# Substitutions in a minibinder against alkaline shock protein 23

The target was bacterial alkaline shock protein 23.

Target sequence: MAKENLGNVKIEHEVLAAIAAAAAGKVSGVSRIIPGFVGGLAELFGRSAPQHSVKVTVREECLFFELAVEVLYGKDVPQLAWEVQKAVKEAVEAMTGMRVAKVDVEVRGLKVVPEKA

Starting minibinder: SPSTIRSARQLLALLAATDNPDKAELLFDVIQDRADHELERIDPDDEEAFRQLMEIKQESRRLYARFQ

Modelled complex:
Amino acid sequence: MAKENLGNVKIEHEVLAAIAAAAAGKVSGVSRIIPGFVGGLAELFGRSAPQHSVKVTVREECLFFELAVEVLYGKDVPQLAWEVQKAVKEAVEAMTGMRVAKVDVEVRGLKVVPEKA
Amino acid sequence: SPSTIRSARQLLALLAATDNPDKAELLFDVIQDRADHELERIDPDDEEAFRQLMEIKQESRRLYARFQ
């Protein structure tokens, strides 16, 4: 497996993706992280691995993340996307010491939950 | 999968290194969820993978207990 050489620490992209997915999933209003778009063809055949739900790229010693989320209906979508970006950046930087330059968040679905259930 | 076990060990190293209870909880949850998912998928005859995943789960509990 190819690894990024970031000085004396080599952190696998799967680890970075797992942290990002967990942080995003804890944001209130996010119902799930959408697999498939970021995982390419493998996701089309129904094989979803958590590390394939978040795309991680390293350029010039900075991390770039791409993920898609489903959100609860009625949420302020731009605000929620910003909260996801913030949560991912803060978690990854705090846990790994690596700088996050960008977190691209796409909202690709809305979940409707009956109010009076 | 050897990739899942290797990544879980990196997550353990991050958990061992943190002094922040909130980060520790996030890492602990990720480790447990990934190990449980992999335990459901491994070949029943792969005794080494089973052992390593159980050790990873046990070690994550021990490391997280520092914050309890």

All structures and binding changes described here were computed, not measured at the bench.

## Trial 1

Leucine 26, in the binder's second helix, was changed to isoleucine. The leucine had rested against target Ala22, Lys26 and Met95. The variant ranked worse than the starting design. Isoleucine kept Lys26 and Met95 but lost Ala22, while binder Arg34 gained contact with target Glu14. Branching nearer the backbone probably fitted this surface less well.

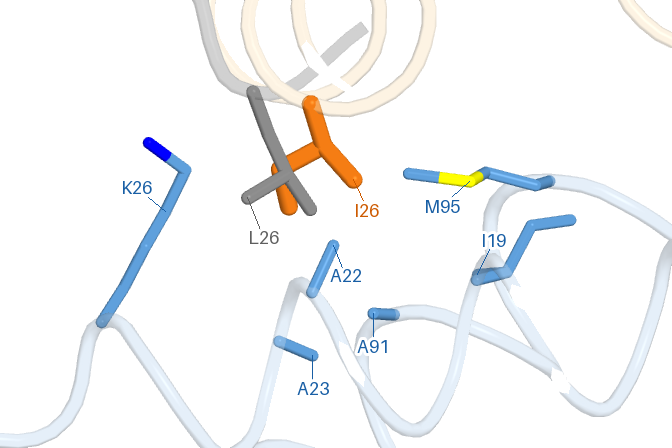
Leucine 26 to isoleucine, with the old side chain in gray, the new one in orange and target residues, including Ala22, Lys26 and Met95, in blue. Throughout, dashed lines are the polar contacts of just the one model drawn; the text counts only contacts that most of the models share.

## Trial 2

Valine 30, a second-helix residue that only grazed target Ala18 and Ala22, was changed to tryptophan. The result was a large predicted loss, and the binder could not be placed reliably. The two small alanines probably let the helices approach too closely to admit an indole ring.

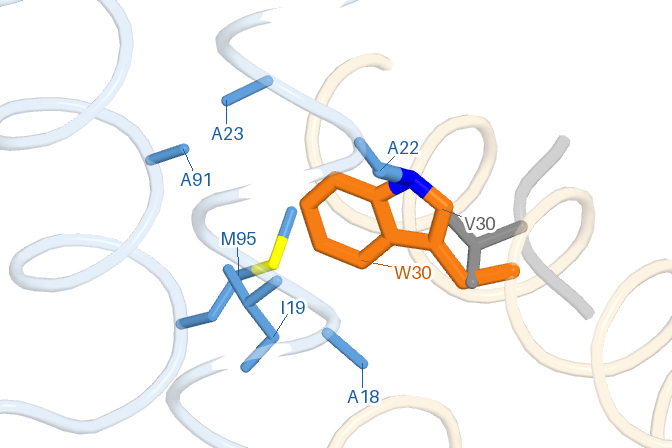
Valine 30 to tryptophan, near target Ala18, Ile19 and Ala22.

## Trial 3

In the binder's first helix, leucine 14 to phenylalanine replaced a side chain in marginal contact with target Val15, Ile19, Met95 and Thr96. Predicted affinity was lower. The ring packed against all four and target Ile11, but binder Leu27 lost its contact with target Ile19. The added bulk may have come at the expense of neighboring packing.

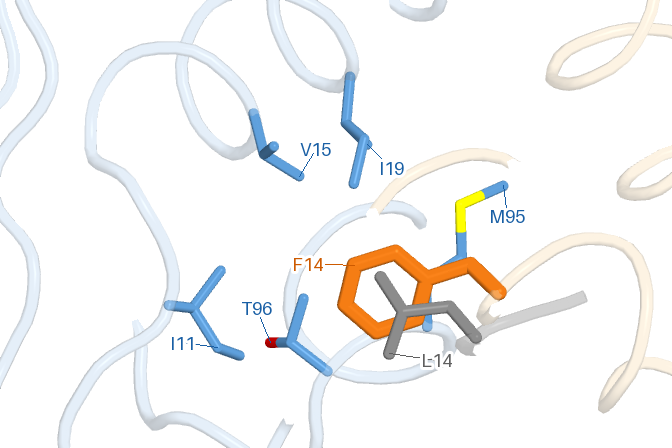
Leucine 14 to phenylalanine, among target Ile11, Val15, Ile19, Met95 and Thr96.

## Trial 4

Binder leucine 11, which lay against target Val15 and Ile19 from the first helix, was changed to phenylalanine. This design ranked far worse. Its binding arrangement was uncertain, but a rigid ring may have been too broad for the site.

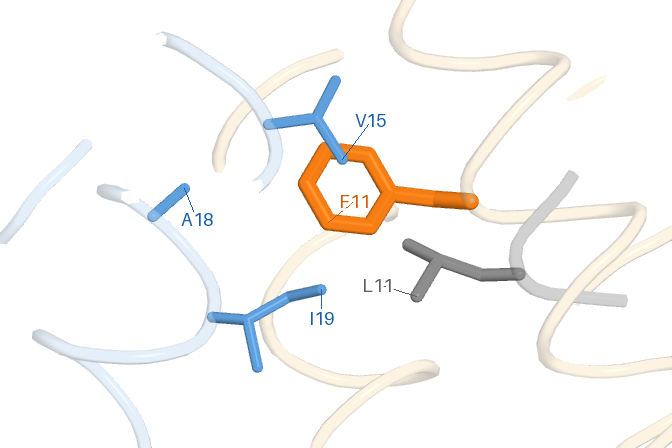
Leucine 11 to phenylalanine, beside target Val15, Ala18 and Ile19.

## Trial 5

Leucine 27 to methionine altered a second-helix binder residue that touched target Ile19 and Met95. A predicted loss followed, with no dependable model of the complex. Both side chains are hydrophobic, so leucine's compact, forked shape probably mattered.

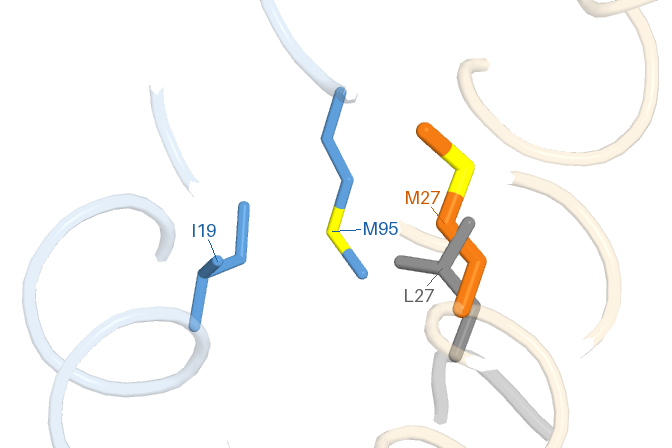
Leucine 27 to methionine, facing target Ile19 and Met95.

## Trial 6

Lysine 23, near the start of the binder's second helix, was changed to proline. It had packed against target Ala94 and Met95. The variant ranked better and became the best design so far. Proline retained only Met95, so the contacts did not explain the gain. Removing a positive charge near a helix's amino end, where proline is often tolerated, may have helped.

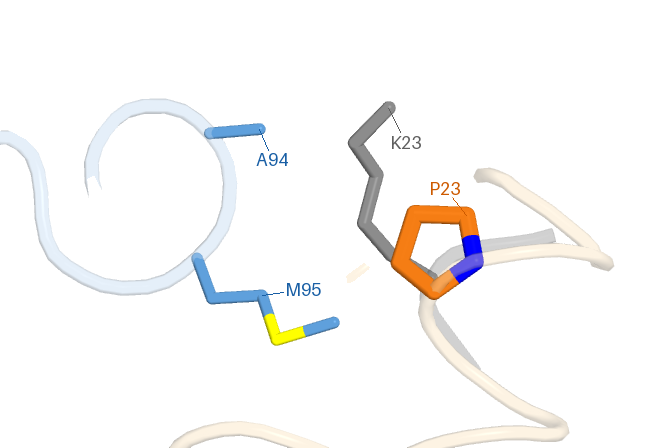
Lysine 23 to proline, next to target Ala94 and Met95.

## Trial 7

With Pro23 carried forward, binder leucine 27, still against target Ile19 and Met95, was changed to aspartate. Predicted affinity was much lower, and no reliable placement emerged. Burying a carboxylate against these nonpolar residues would probably strip away its water without supplying a polar partner.

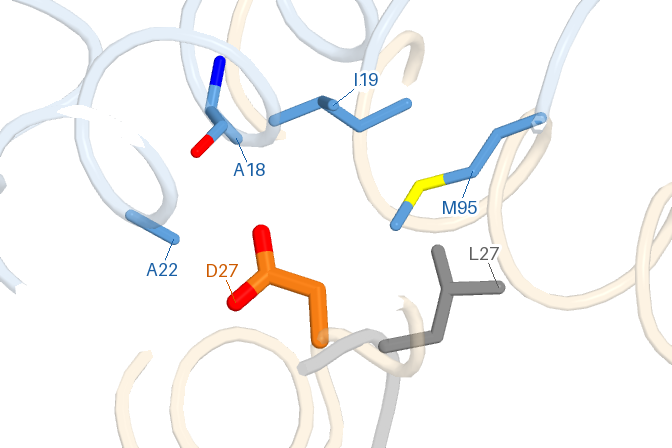
Leucine 27 to aspartate, overlaid on the earlier design's pose, with target Ile19, Ala22 and Met95.

## Trial 8

The next substitution was leucine 11 to arginine, at the binder's contact with target Val15 and Ile19. It brought a large predicted loss and left the binding arrangement unresolved. Like phenylalanine, arginine is larger than leucine and may have been hard to accommodate.

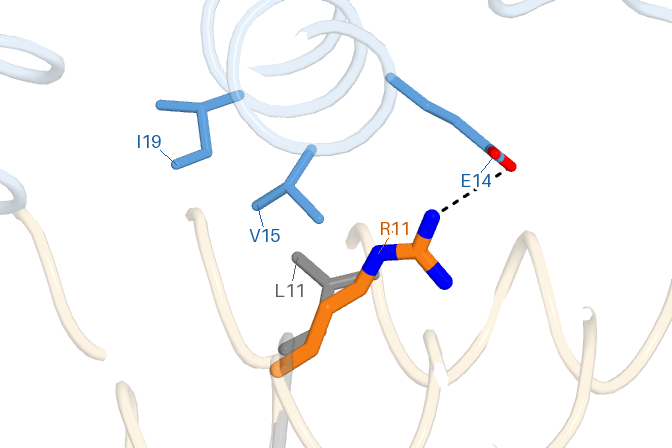
Leucine 11 to arginine, near target Glu14, Val15 and Ile19.

## Trial 9

Arginine 34, in the binder's second helix, was changed to threonine. In the best design so far, it packed against target Glu14, formed a salt bridge with it and hydrogen-bonded to target Gln51. The variant ranked worse. Threonine merely brushed Gln51, probably because it had neither the reach nor the charge to engage Glu14.

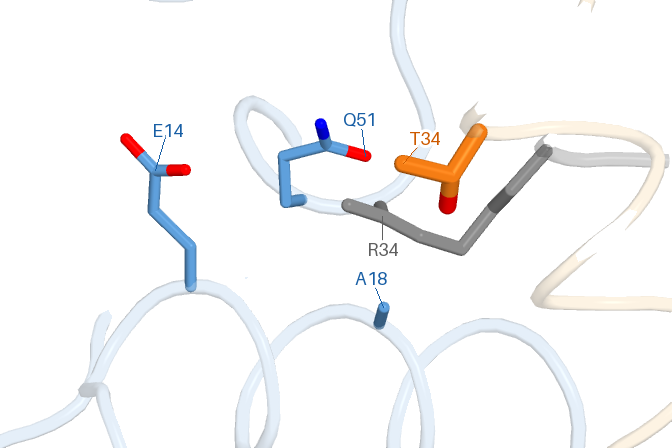
Arginine 34 to threonine, with target Glu14, Ala18 and Gln51.

## Trial 10

Glutamine 10, in the binder's first helix, hydrogen-bonded to the backbone of target Lys10 and Glu12 and lay against target Ile11 and Val15. It was changed to arginine. Predicted affinity fell sharply, and the model gave no trustworthy complex. Glutamine's amide can both donate and accept hydrogen bonds, a pairing with exposed backbone that the longer arginine, solely a donor, probably could not reproduce.

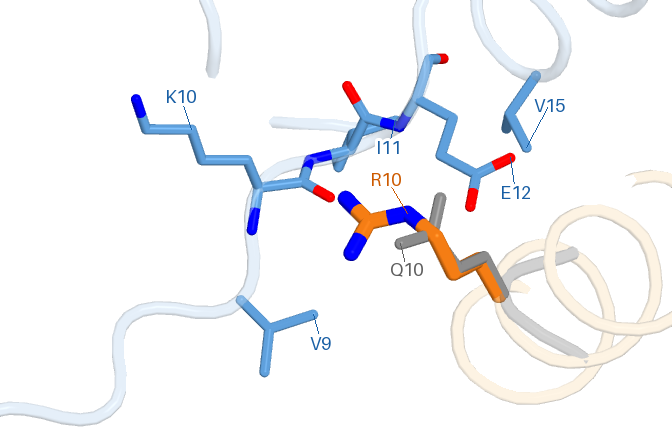
Glutamine 10 to arginine, superimposed on the earlier design's pose, along target Lys10, Ile11, Glu12 and Val15.

## Trial 11

Serine 7 to lysine lengthened a first-helix binder residue that had only skimmed target Glu12, Glu14 and Val15. The outcome was a predicted loss. Lysine packed against all three and formed a salt bridge with Glu14, while binder Gln10 gained a hydrogen bond to target Glu12 and binder Leu14 reached target Ile11. However, Gln10 lost its bond to the backbone of target Lys10, and binder Arg34 lost its own salt bridge with Glu14. The new interactions apparently displaced more valuable ones.

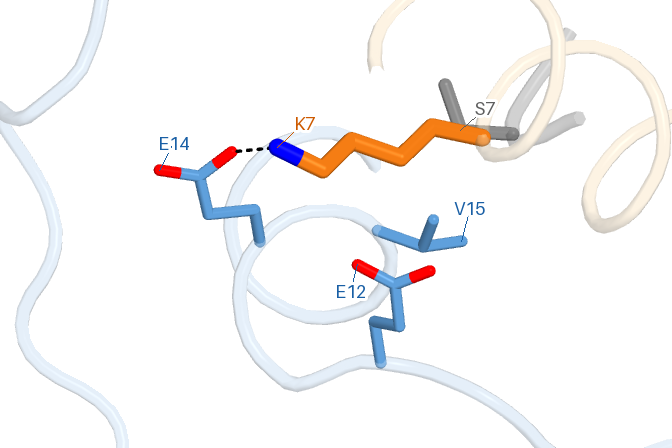
Serine 7 to lysine, facing target Glu12, Glu14 and Val15.

## Trial 12

Binder leucine 27, spanning target Ile19 and Met95, was changed to isoleucine. This design ranked worse. Isoleucine held Met95 but no longer met Ile19. Together with the methionine and aspartate variants, this suggested that the site depended on leucine's shape as well as its hydrophobicity.

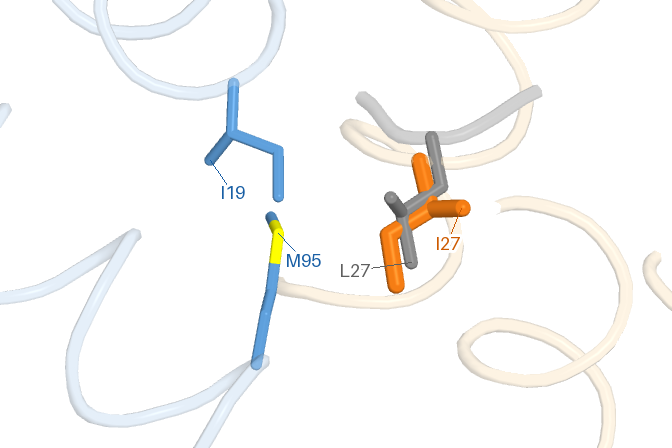
Leucine 27 to isoleucine, beside target Ile19 and Met95.

## Trial 13

Leucine 14 to tyrosine revisited the binder's light contact with target Val15, Ile19, Met95 and Thr96. The predicted loss was large, and the binder's position was poorly defined. As with phenylalanine, a ring probably crowded the site, and the hydroxyl may have added the cost of burying a polar group.

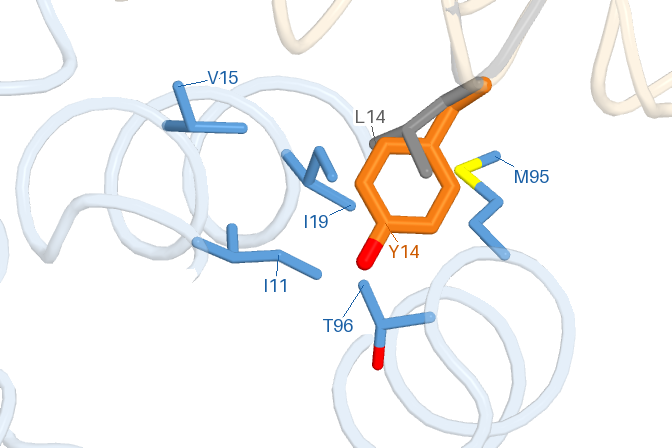
Leucine 14 to tyrosine, laid onto the earlier design's pose, among target Ile11, Val15, Ile19, Met95 and Thr96.

## Trial 14

Binder leucine 11, in contact with target Val15 and Ile19, was changed to glutamate. Predicted affinity was higher, making this the best design so far. Glutamate touched only Val15, and binder Gln10 lost its contact with that residue. Elsewhere, binder Leu26 gained target Ile19, binder Val30 settled against target Ala18, and binder Arg34 hydrogen-bonded to the backbone of target Glu14. A side chain less bulky than phenylalanine or arginine, and able to turn its tip toward water, may have let the second helix seat more closely.

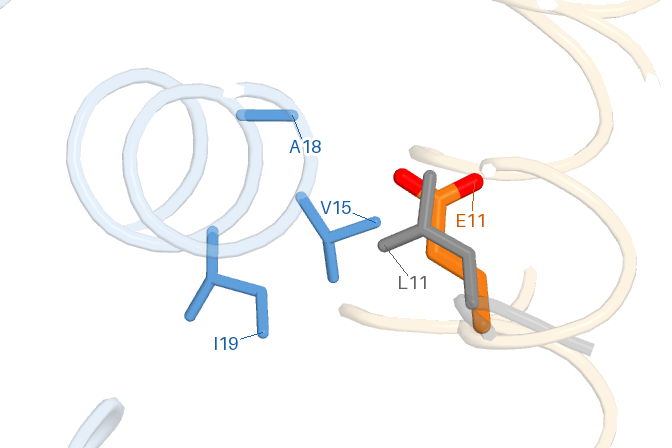
Leucine 11 to glutamate, near target Val15, Ala18 and Ile19.

## Trial 15

In the design carrying Glu11 and Pro23, glutamine 10 was changed to histidine. The glutamine had bonded to the backbone of target Lys10 and Glu12 and packed against target Ile11 and Glu12. The variant ranked far worse, with no convincing bound structure. Histidine can donate and accept hydrogen bonds, but its ring probably could not match the amide's reach and geometry.

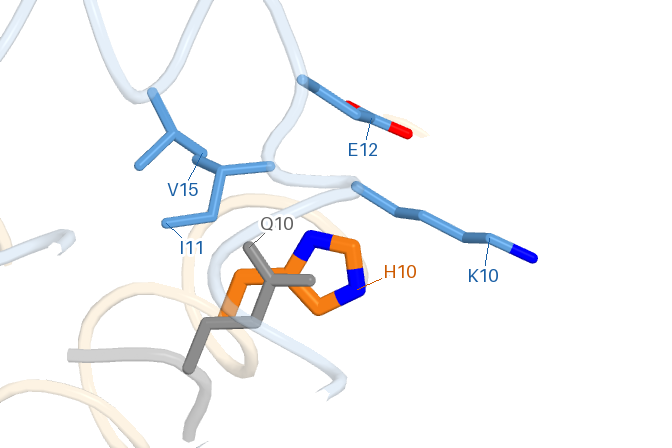
Glutamine 10 to histidine, along target Lys10, Ile11, Glu12 and Val15.

## Trial 16

Arginine 6, which formed a salt bridge from the binder's first helix to target Glu12, was changed to asparagine. A predicted loss resulted. Asparagine still hydrogen-bonded to Glu12, but a neutral partner probably offered less than the charge pair had.

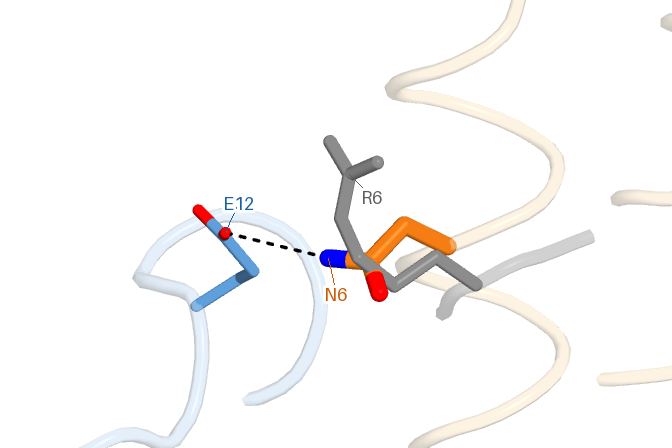
Arginine 6 to asparagine, opposite target Glu12.

## Trial 17

Arginine 34 to threonine was tried again, now with Glu11 in the binder. Here the arginine engaged target Glu14 through packing, a salt bridge and a backbone hydrogen bond. Predicted affinity was far lower. Threonine made only glancing contact with target Ala18 and Gln51, and binder Leu26 lost target Ile19. The penalty exceeded that in trial 9, suggesting that the closer seating of the second helix relied on Arg34.

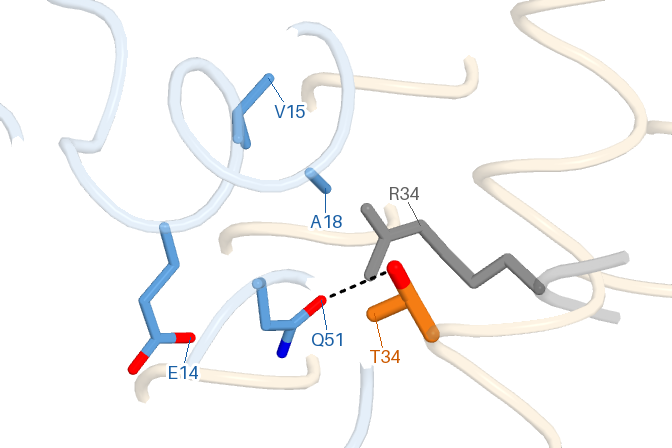
Arginine 34 to threonine, with target Glu14, Val15, Ala18 and Gln51.

## Trial 18

Binder proline 23, resting against target Met95, was changed to aspartate. This gave a predicted gain and replaced the best design so far. Aspartate also contacted only Met95, so the contacts offered no explanation. A negative charge often stabilizes the amino end of a helix, which would fit the progression from lysine through proline to aspartate.

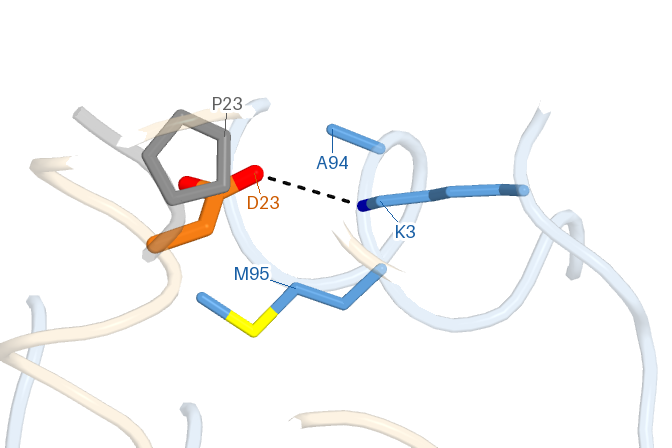
Proline 23 to aspartate, near target Lys3, Ala94 and Met95.

## Trial 19

With Glu11 and Asp23 in place, aspartate 19 was changed to methionine. It lay in the loop between the binder's first two helices and had no persistent target contact. The variant ranked far worse and could not be positioned with confidence. No lost contact accounted for this, although the aspartate may have helped shape the loop.

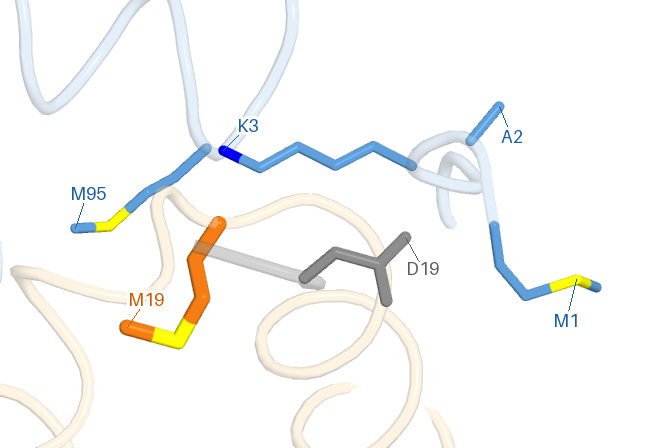
Aspartate 19 to methionine, overlaid on the earlier design's pose, with target Met1, Ala2, Lys3 and Met95.

## Final design

The best design overall came from trial 18 and carried leucine 11 to glutamate and lysine 23 to aspartate. It ranked far better than the starting design, and its interface was predicted with confidence.

Final sequence: SPSTIRSARQELALLAATDNPDDAELLFDVIQDRADHELERIDPDDEEAFRQLMEIKQESRRLYARFQ

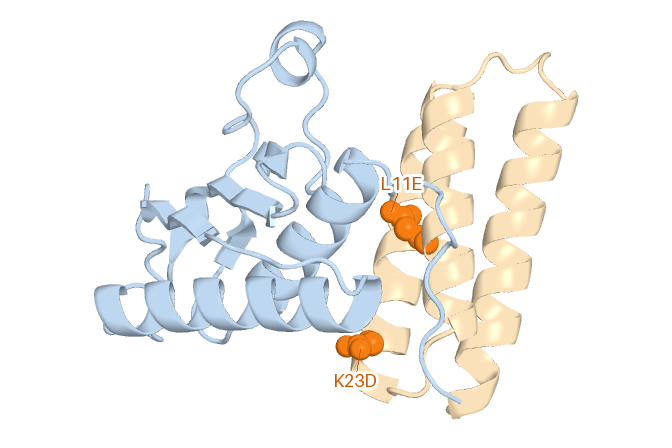
The whole final complex, with the target in pale blue, the binder in pale orange and side chains that differ from the start as orange spheres.

## What the predictions favored

The predictions favored polar anchors beside a closely fitted hydrophobic patch. On the binder, these anchors were glutamine at position 10, bonding to the backbone of target Lys10 and Glu12, and arginines at 6 and 34, pairing with target Glu12 and Glu14, respectively. The patch, centered on target Ile19 and Met95, was best served by binder leucines at 14, 26 and 27, with a small valine at 30 over target Ala18. Glutamate was preferred at binder position 11 and aspartate at 23, although neither formed a salt bridge with the target.

The changes to avoid in the binder, by the same predictions, were aromatic rings at 11, 14 or 30, arginine at 11, lysine at 7, and methionine in place of the loop's Asp19. Every replacement tried for an anchor, or for Leu26 or Leu27, also lowered predicted affinity, even when the chemistry was similar.